Q: How does a nanobody grip a surface where an exposed tryptophan and greasy helical side chains lie between basic and acidic patches? That is the problem posed by large ribosomal subunit protein eL18 from Candidatus Marsarchaeota group 2.

The target: MRRTGPTNIWLRLLASRLIKYSNIYKCKVWRRIATDLLKPSRQRVAVNLSLIERSTAGGLTVIVPGSVLGSGQLSKPVKIAAYRFSATAKRKIIEAGGQALTLDELLEQNPKGKGVIILR

The starting nanobody: EVQLVESGGGLVQPGRSLTLSCAASGFTSKYDPMGWYRQAPGKQRELVAAIVVDVTYYADSVKGRFTISRDNAKNSIYLQMNSLRPEDTALYYCARNPDGNYNEEEGVWGQGTQVTVSS

Modelled complex:
Amino acid sequence: MRRTGPTNIWLRLLASRLIKYSNIYKCKVWRRIATDLLKPSRQRVAVNLSLIERSTAGGLTVIVPGSVLGSGQLSKPVKIAAYRFSATAKRKIIEAGGQALTLDELLEQNPKGKGVIILR
Amino acid sequence: EVQLVESGGGLVQPGRSLTLSCAASGFTSKYDPMGWYRQAPGKQRELVAAIVVDVTYYADSVKGRFTISRDNAKNSIYLQMNSLRPEDTALYYCARNPDGNYNEEEGVWGQGTQVTVSS
Repeated sequence: MRRTGPTNIWLRLLASRLIKYSNIYKCKVWRRIATDLLKPSRQRVAVNLSLIERSTAGGLTVIVPGSVLGSGQLSKPVKIAAYRFSATAKRKIIEAGGQALTLDELLEQNPKGKGVIILR
Repeated sequence: EVQLVESGGGLVQPGRSLTLSCAASGFTSKYDPMGWYRQAPGKQRELVAAIVVDVTYYADSVKGRFTISRDNAKNSIYLQMNSLRPEDTALYYCARNPDGNYNEEEGVWGQGTQVTVSS
């Protein structure tokens, strides 16, 4: 029988927190991210570093509402927040001088969502 | 390395209370999801309570009786268990990032502390 949403309680708790603070900070970005995270697992986002490299300039904050995978390279420092990073992705991000953040960490640092892009 | 050590279990009469503690050694982040699981003999391990920063979750079987809390200064989480019932008898485990959290950290589990509720 098909489920229409995630059964992972940890994702649901994260999404709940993002929705709460999207209302508090009046920033729809966090609600959009929560909506993406709550999709069935087969629809959940996975983004390789190659897409991030092609899609952004240094200095922008990237949000992946899912997993960041390690295929590709980064030639510039990028601040990236995601639900999950592969070990390879995290290493390459740090080696390029960037940051790999949890979504909770980014929410605390940038509650109004200034200067972010969402990649899918 | 992060290690989790549970304490506070024991034998108690129904209706009584216990407080479980879980101390983490090594580096932890206040953003790490933490939870209490339990496993009774012959049953699957089940999530009892969870905390992610300022949001909590409780299994229906323990709502209103159990409270999870976190003390980041002591690198510890707690489970206050009130109005204990025989069906709460189980080995209780503390877990950090049991879902393999968003910074690729593997889940970490304690060895467990036994809670036995009987007359």

A: The nanobody's Pro33, Tyr37, Leu47 and Ala50 gather around target Trp10. Its CDR2 Asp54 pairs with target Arg17 and Lys20, and its CDR1 Lys30 with target Glu108. Numbering is sequential along each chain, with no antibody scheme. All structures and binding effects here come from computation, not measurement.

Q: Estimate whether Lys30Glu, Ala50Arg and Tyr102Val together improve, impair or maintain binding.

A: They likely impair it severely. No reliable pose emerges, so explanations are tentative: Glu30 may repel target Glu108, Arg50 may crowd target Trp10, and Val102 lacks the hydroxyl to bond with target Asp104.

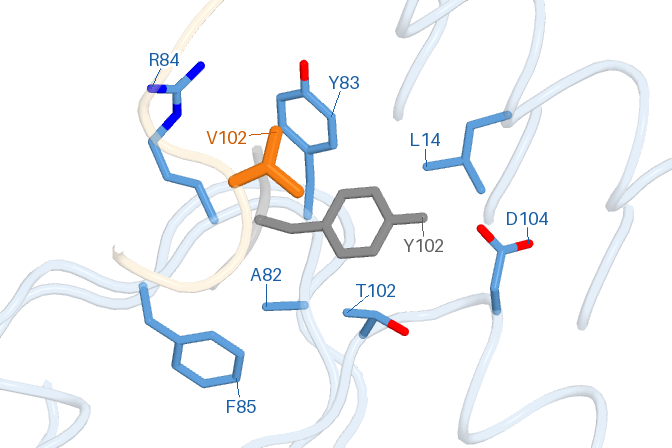
Tyr102Val, overlaid on the earlier pose near target Tyr83, Thr102 and Asp104, with the old side chain gray, the new orange and target residues blue. Here and below, any dashes link polar atoms that lie close in one sampled model; only those that persist from model to model count as bonds in the text.

Q: What is the expected outcome of Ser29Asn in CDR1?

A: Probably unchanged binding. A glancing contact with target Glu105 becomes a hydrogen bond, which may only replace bonds to water. The starting design remains the baseline.

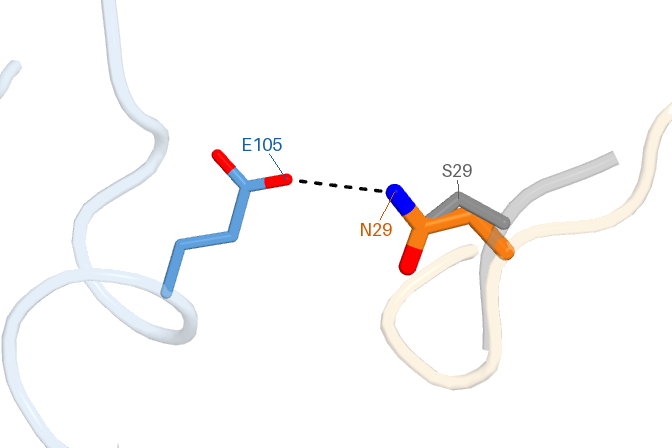
Ser29Asn beside target Glu105.

Q: Should I expect Asp54Thr with Val55Leu to boost binding?

A: No, expect a decline. Leu55 reaches target Leu13 as well as Arg17, but Thr54 gives up the salt bridges to target Arg17 and Lys20 and a hydrogen bond to Tyr21. The missing charge plausibly outweighs the added packing.

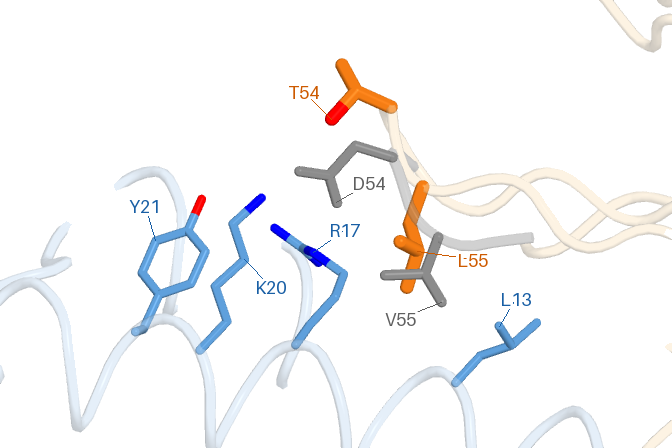
Asp54Thr and Val55Leu with target Leu13, Arg17, Lys20 and Tyr21.

Q: By your best estimate, does Tyr31His with Tyr102Val strengthen, weaken or preserve binding?

A: Preserves it, by this estimate. Like tyrosine, His31 lies against target Asp104, Glu105 and Glu108, hydrogen-bonding to the last. In CDR3, Val102 trades target Tyr83 and Asp104 for Phe85 and a backbone bond to Lys90, perhaps compensating. Neither swap is kept.

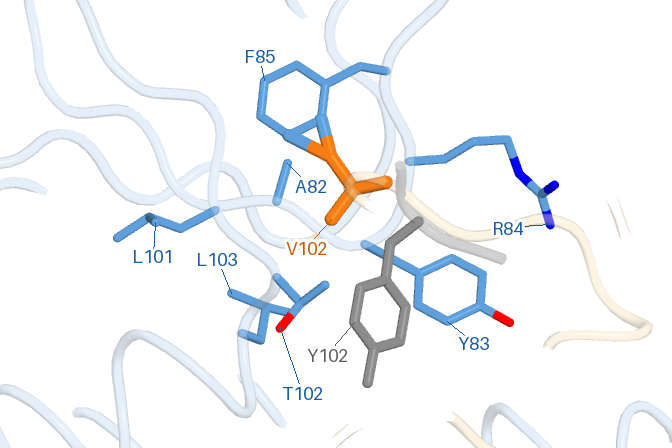
Tyr102Val near target Tyr83, Phe85 and Thr102.

Q: Estimate the effect of Val52Ile, Val55Leu and Glu104Gln.

A: They likely maintain binding, so the baseline stands. Ile52 loses valine's snug fit against target Trp10 and Leu13, while Leu55 picks up that leucine and Gln104 hydrogen-bonds to target Arg84. Gains and losses may cancel.

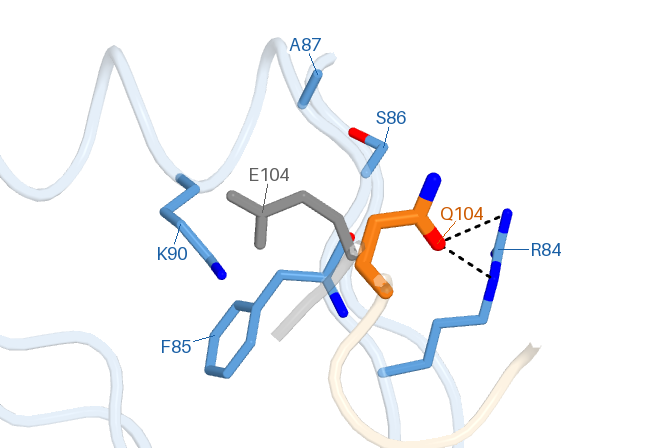
Glu104Gln near target Arg84, Phe85 and Ser86.

Q: What outcome is expected for Gly107Leu in CDR3?

A: Probably improved binding. Glycine makes no lasting contact, whereas leucine rests against target Trp10. The pose shifts, bringing binder Tyr102 onto that tryptophan as binder Val52 and Pro98 leave it. Better nonpolar cover for the indole ring may explain the gain. This candidate becomes the baseline.

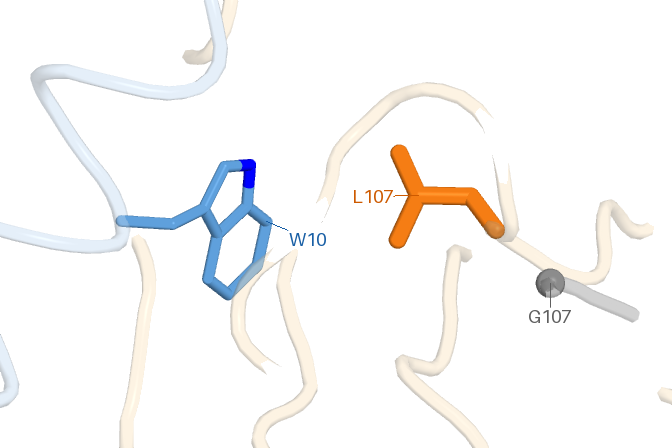
Gly107Leu beside target Trp10.

Q: Should I expect a boost from Val53Phe, Tyr102Val and Asn103Val?

A: No, expect a steep decline. Phe53 still meets target Arg17, and Val103 settles against target Tyr83 and Arg84. Val102 retains nonpolar contacts but loses the hydrogen bonds to target Tyr83 and Asp104. That may matter, though no swap is isolated here.

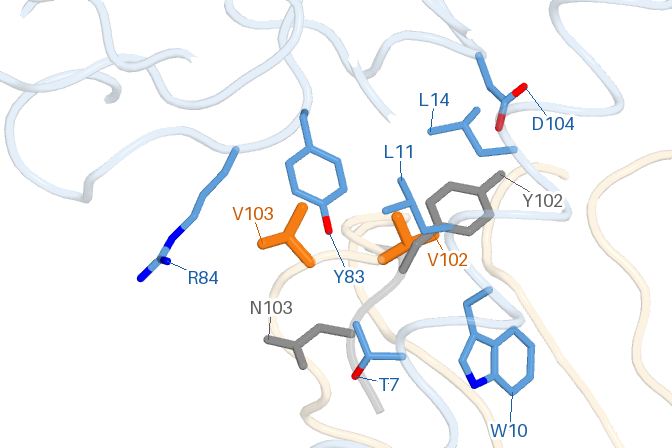
Tyr102Val and Asn103Val with target Trp10, Tyr83, Arg84 and Asp104.

Q: What is your best estimate for Val52Leu?

A: Binding is preserved, by this estimate. Valine touches target Leu13, and leucine extends to Leu14, Arg17 and Asp104 too. Binder Tyr102 meanwhile loses its packing against target Asp104, possibly offsetting the extra reach. The baseline stays.

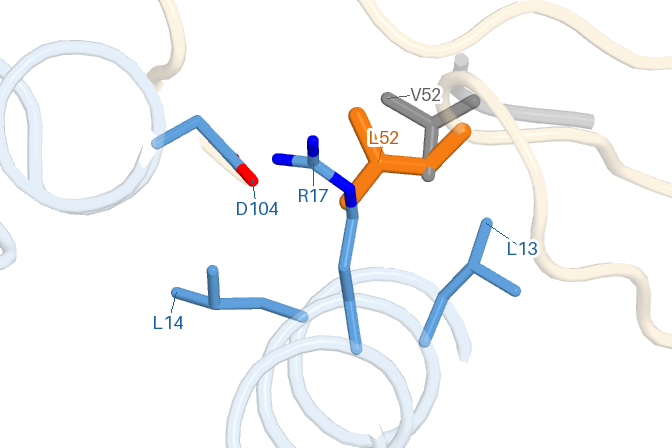
Val52Leu among target Leu13, Leu14, Arg17 and Asp104.

Q: Estimate whether Tyr102Asp improves, impairs or maintains binding.

A: It likely impairs it. Aspartate finds a hydrogen bond to target Asn8 and a salt bridge to Arg44, but abandons target Trp10, Leu14, Tyr83 and Asp104. The new polar partners apparently cannot replace the ring's contacts.

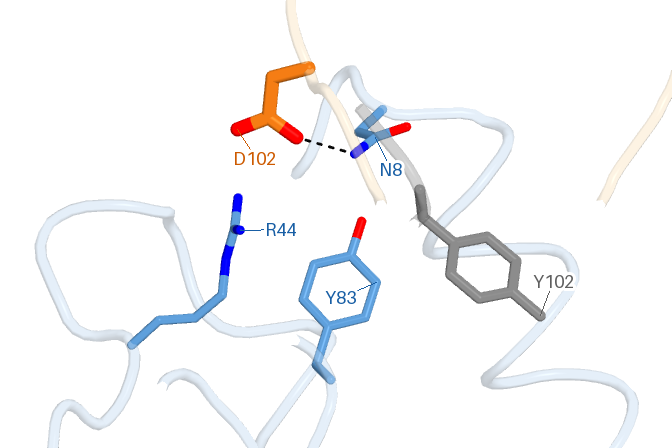
Tyr102Asp, with the old binder overlaid on the new pose, near target Asn8, Arg44 and Tyr83.

Q: What is the expected outcome of Pro33Leu, Asp54Lys and Thr56Val?

A: Probably greatly diminished binding. Leu33 still touches target Trp10, and position 56 has little contact to lose. Lys54 forfeits the salt bridges and brings positive charge toward target Arg17 and Lys20, a plausible culprit, though Leu33 may also contribute.

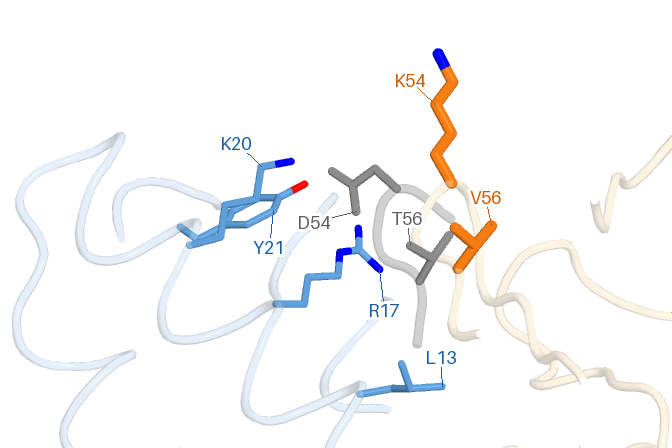
Asp54Lys and Thr56Val with target Leu13, Arg17, Lys20 and Tyr21.

Q: Should I expect Tyr102Met to boost binding?

A: No, expect a decline. Methionine nestles among target Trp10, Leu11, Leu14 and Tyr83, but loses tyrosine's hydrogen bond to target Asp104. In this pose, greasy bulk alone seems insufficient.

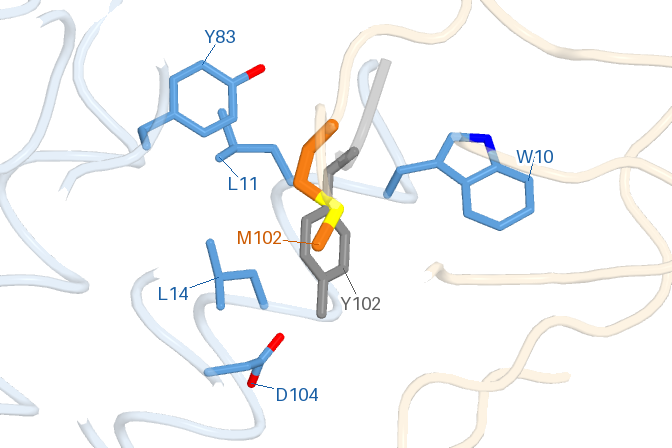
Tyr102Met among target Trp10, Leu11, Leu14, Tyr83 and Asp104.

Q: Would you estimate that Asp54Asn, Tyr57Leu and Tyr102Trp strengthen, weaken or preserve binding?

A: They weaken it sharply, by this estimate, and leave no trustworthy pose. Asn54 removes the charge facing target Arg17 and Lys20, Leu57 replaces a ring lying on target Ile9, and Trp102 adds bulk without a hydroxyl. Any could contribute.

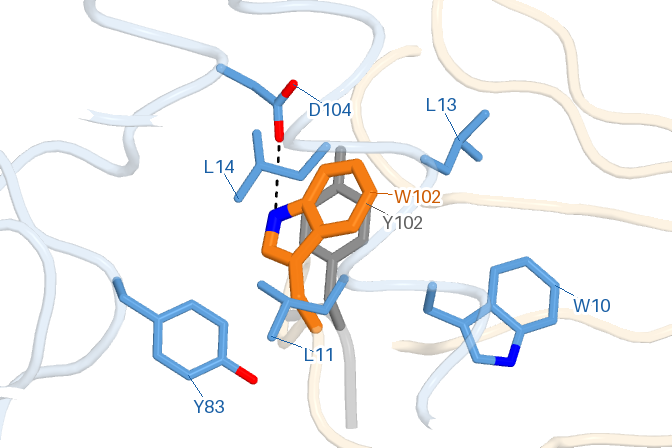
Tyr102Trp near target Trp10, Leu14, Tyr83 and Asp104.

Q: Estimate the effect of Met34Ser with Asn103Thr.

A: They likely improve binding. Position 34 only grazes target Trp10 before and after. Asn103 brushes target Arg84, and threonine adds faint contact with Trp10 and Tyr83. These contacts do not explain the gain. Both swaps join the baseline.

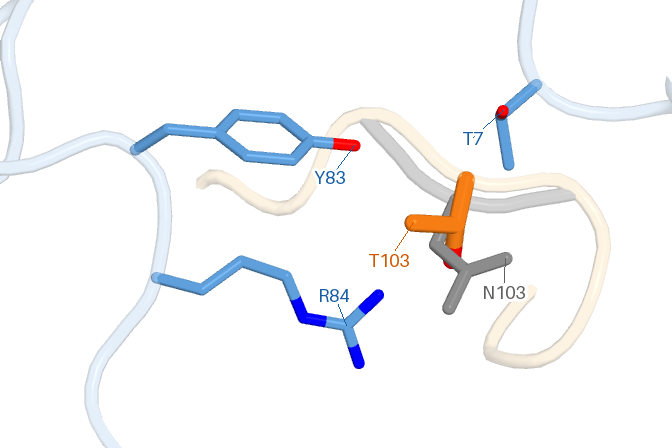
Asn103Thr near target Thr7, Tyr83 and Arg84.

Q: What outcome is expected for Pro33His, Val53Trp and Asn97Met?

A: Probably much weaker binding. Each adds contact: His33 with target Asp104, Trp53 with target Glu108, and Met97 with target Trp10. But the pose shifts, and binder Tyr31 leaves target Asp104 and Glu105. The added bulk may displace a better fit.

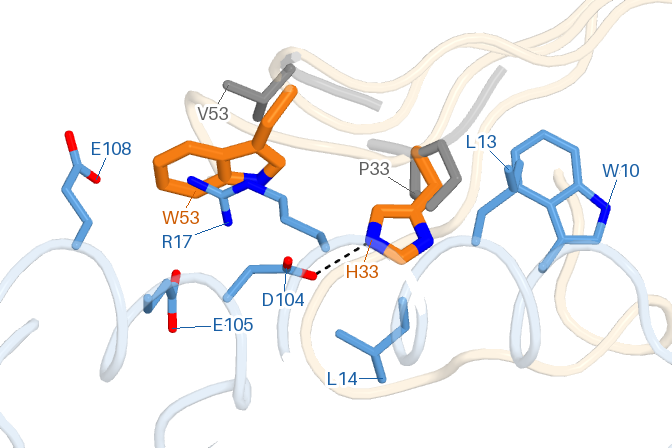
Pro33His and Val53Trp with target Trp10, Arg17, Asp104 and Glu108.

Q: Should I expect Tyr31Phe, Val52Leu and Glu104Asp to boost binding?

A: Yes, a boost is likely. Phe31 stays against the acidic patch without tyrosine's hydrogen bond, and Leu52 again reaches target Leu14, Arg17 and Asp104. The binder's own Asp104 hydrogen-bonds to target Trp10, which glutamate only skims, while binder Tyr37 loses its bond there. Val52Leu alone looks neutral on an earlier baseline, so credit stays with the combination, which is carried forward.

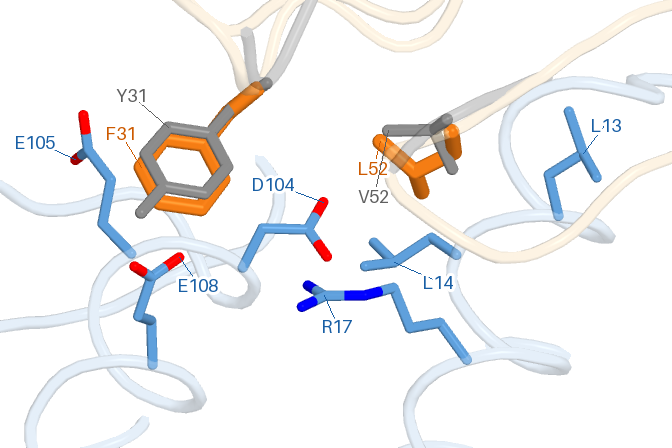
Tyr31Phe and Val52Leu with target Leu13, Leu14, Arg17, Asp104, Glu105 and Glu108.

Q: What is your best estimate for Ser34Lys?

A: It weakens binding, by this estimate. Neither residue makes much contact with target Trp10, yet that tryptophan's hydrogen bond reverts from binder Asp104 to Tyr37, suggesting an indirect effect on neighboring side chains.

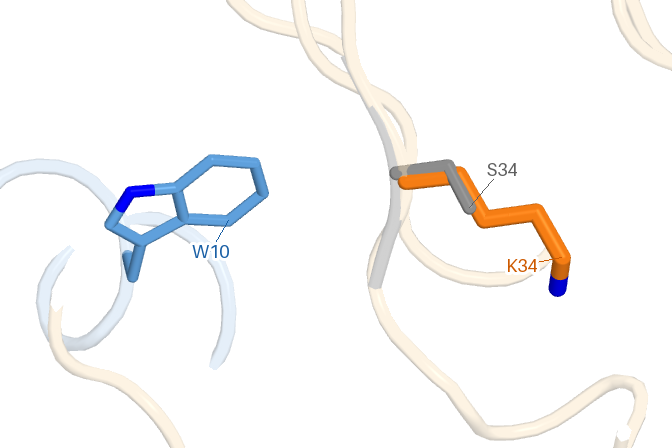
Ser34Lys near target Trp10.

Q: Estimate whether Pro33Trp improves, impairs or maintains binding.

A: It likely impairs it greatly. Like proline, the new ring touches target Trp10, but binder Tyr37 and Ala50 lose their packing there, and binder Asp104 its hydrogen bond. The large side chain seems to crowd them out.

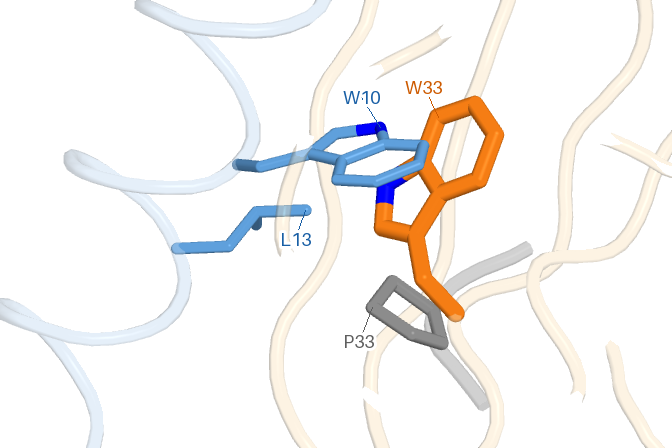
Pro33Trp beside target Trp10 and Leu13.

Q: Which candidate is best overall?

A: The one carrying Tyr31Phe, Met34Ser, Val52Leu, Asn103Thr, Glu104Asp and Gly107Leu. It is predicted to bind far better than the start, with a confidently modelled interface.

Its sequence: EVQLVESGGGLVQPGRSLTLSCAASGFTSKFDPSGWYRQAPGKQRELVAAILVDVTYYADSVKGRFTISRDNAKNSIYLQMNSLRPEDTALYYCARNPDGNYTDEELVWGQGTQVTVSS

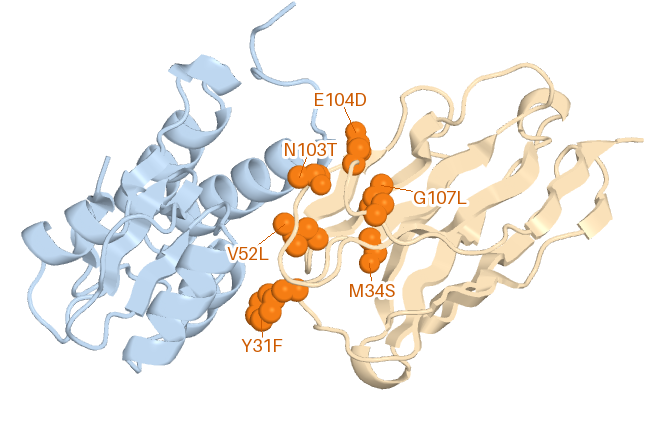
The final complex, with the target pale blue, the binder pale orange and side chains changed from the start as orange spheres.

Q: What does this target want from a binder?

A: The predictions favor a close enclosure of target Trp10 by binder Pro33, Tyr37, Ala50, Tyr102 and Leu107, with a hydrogen bond from binder Asp104. Gly107Leu is the only swap predicted to help on its own.

They also favor an acidic binder residue at 54, facing target Arg17 and Lys20, with aliphatic side chains at 52 and 55 along that helix. A ring at binder position 31 suits the acidic patch and needs no hydroxyl, while Lys30 pairs with target Glu108. Once Leu107 is present, tyrosine fares best of the residues tried at binder position 102, apparently because it combines packing with a bond to target Asp104.

The predictions argue against bulk at binder position 33, lysine at 34, and combinations that remove the negative charge at 54. They give little reward for new contacts bought by disturbing those already in place.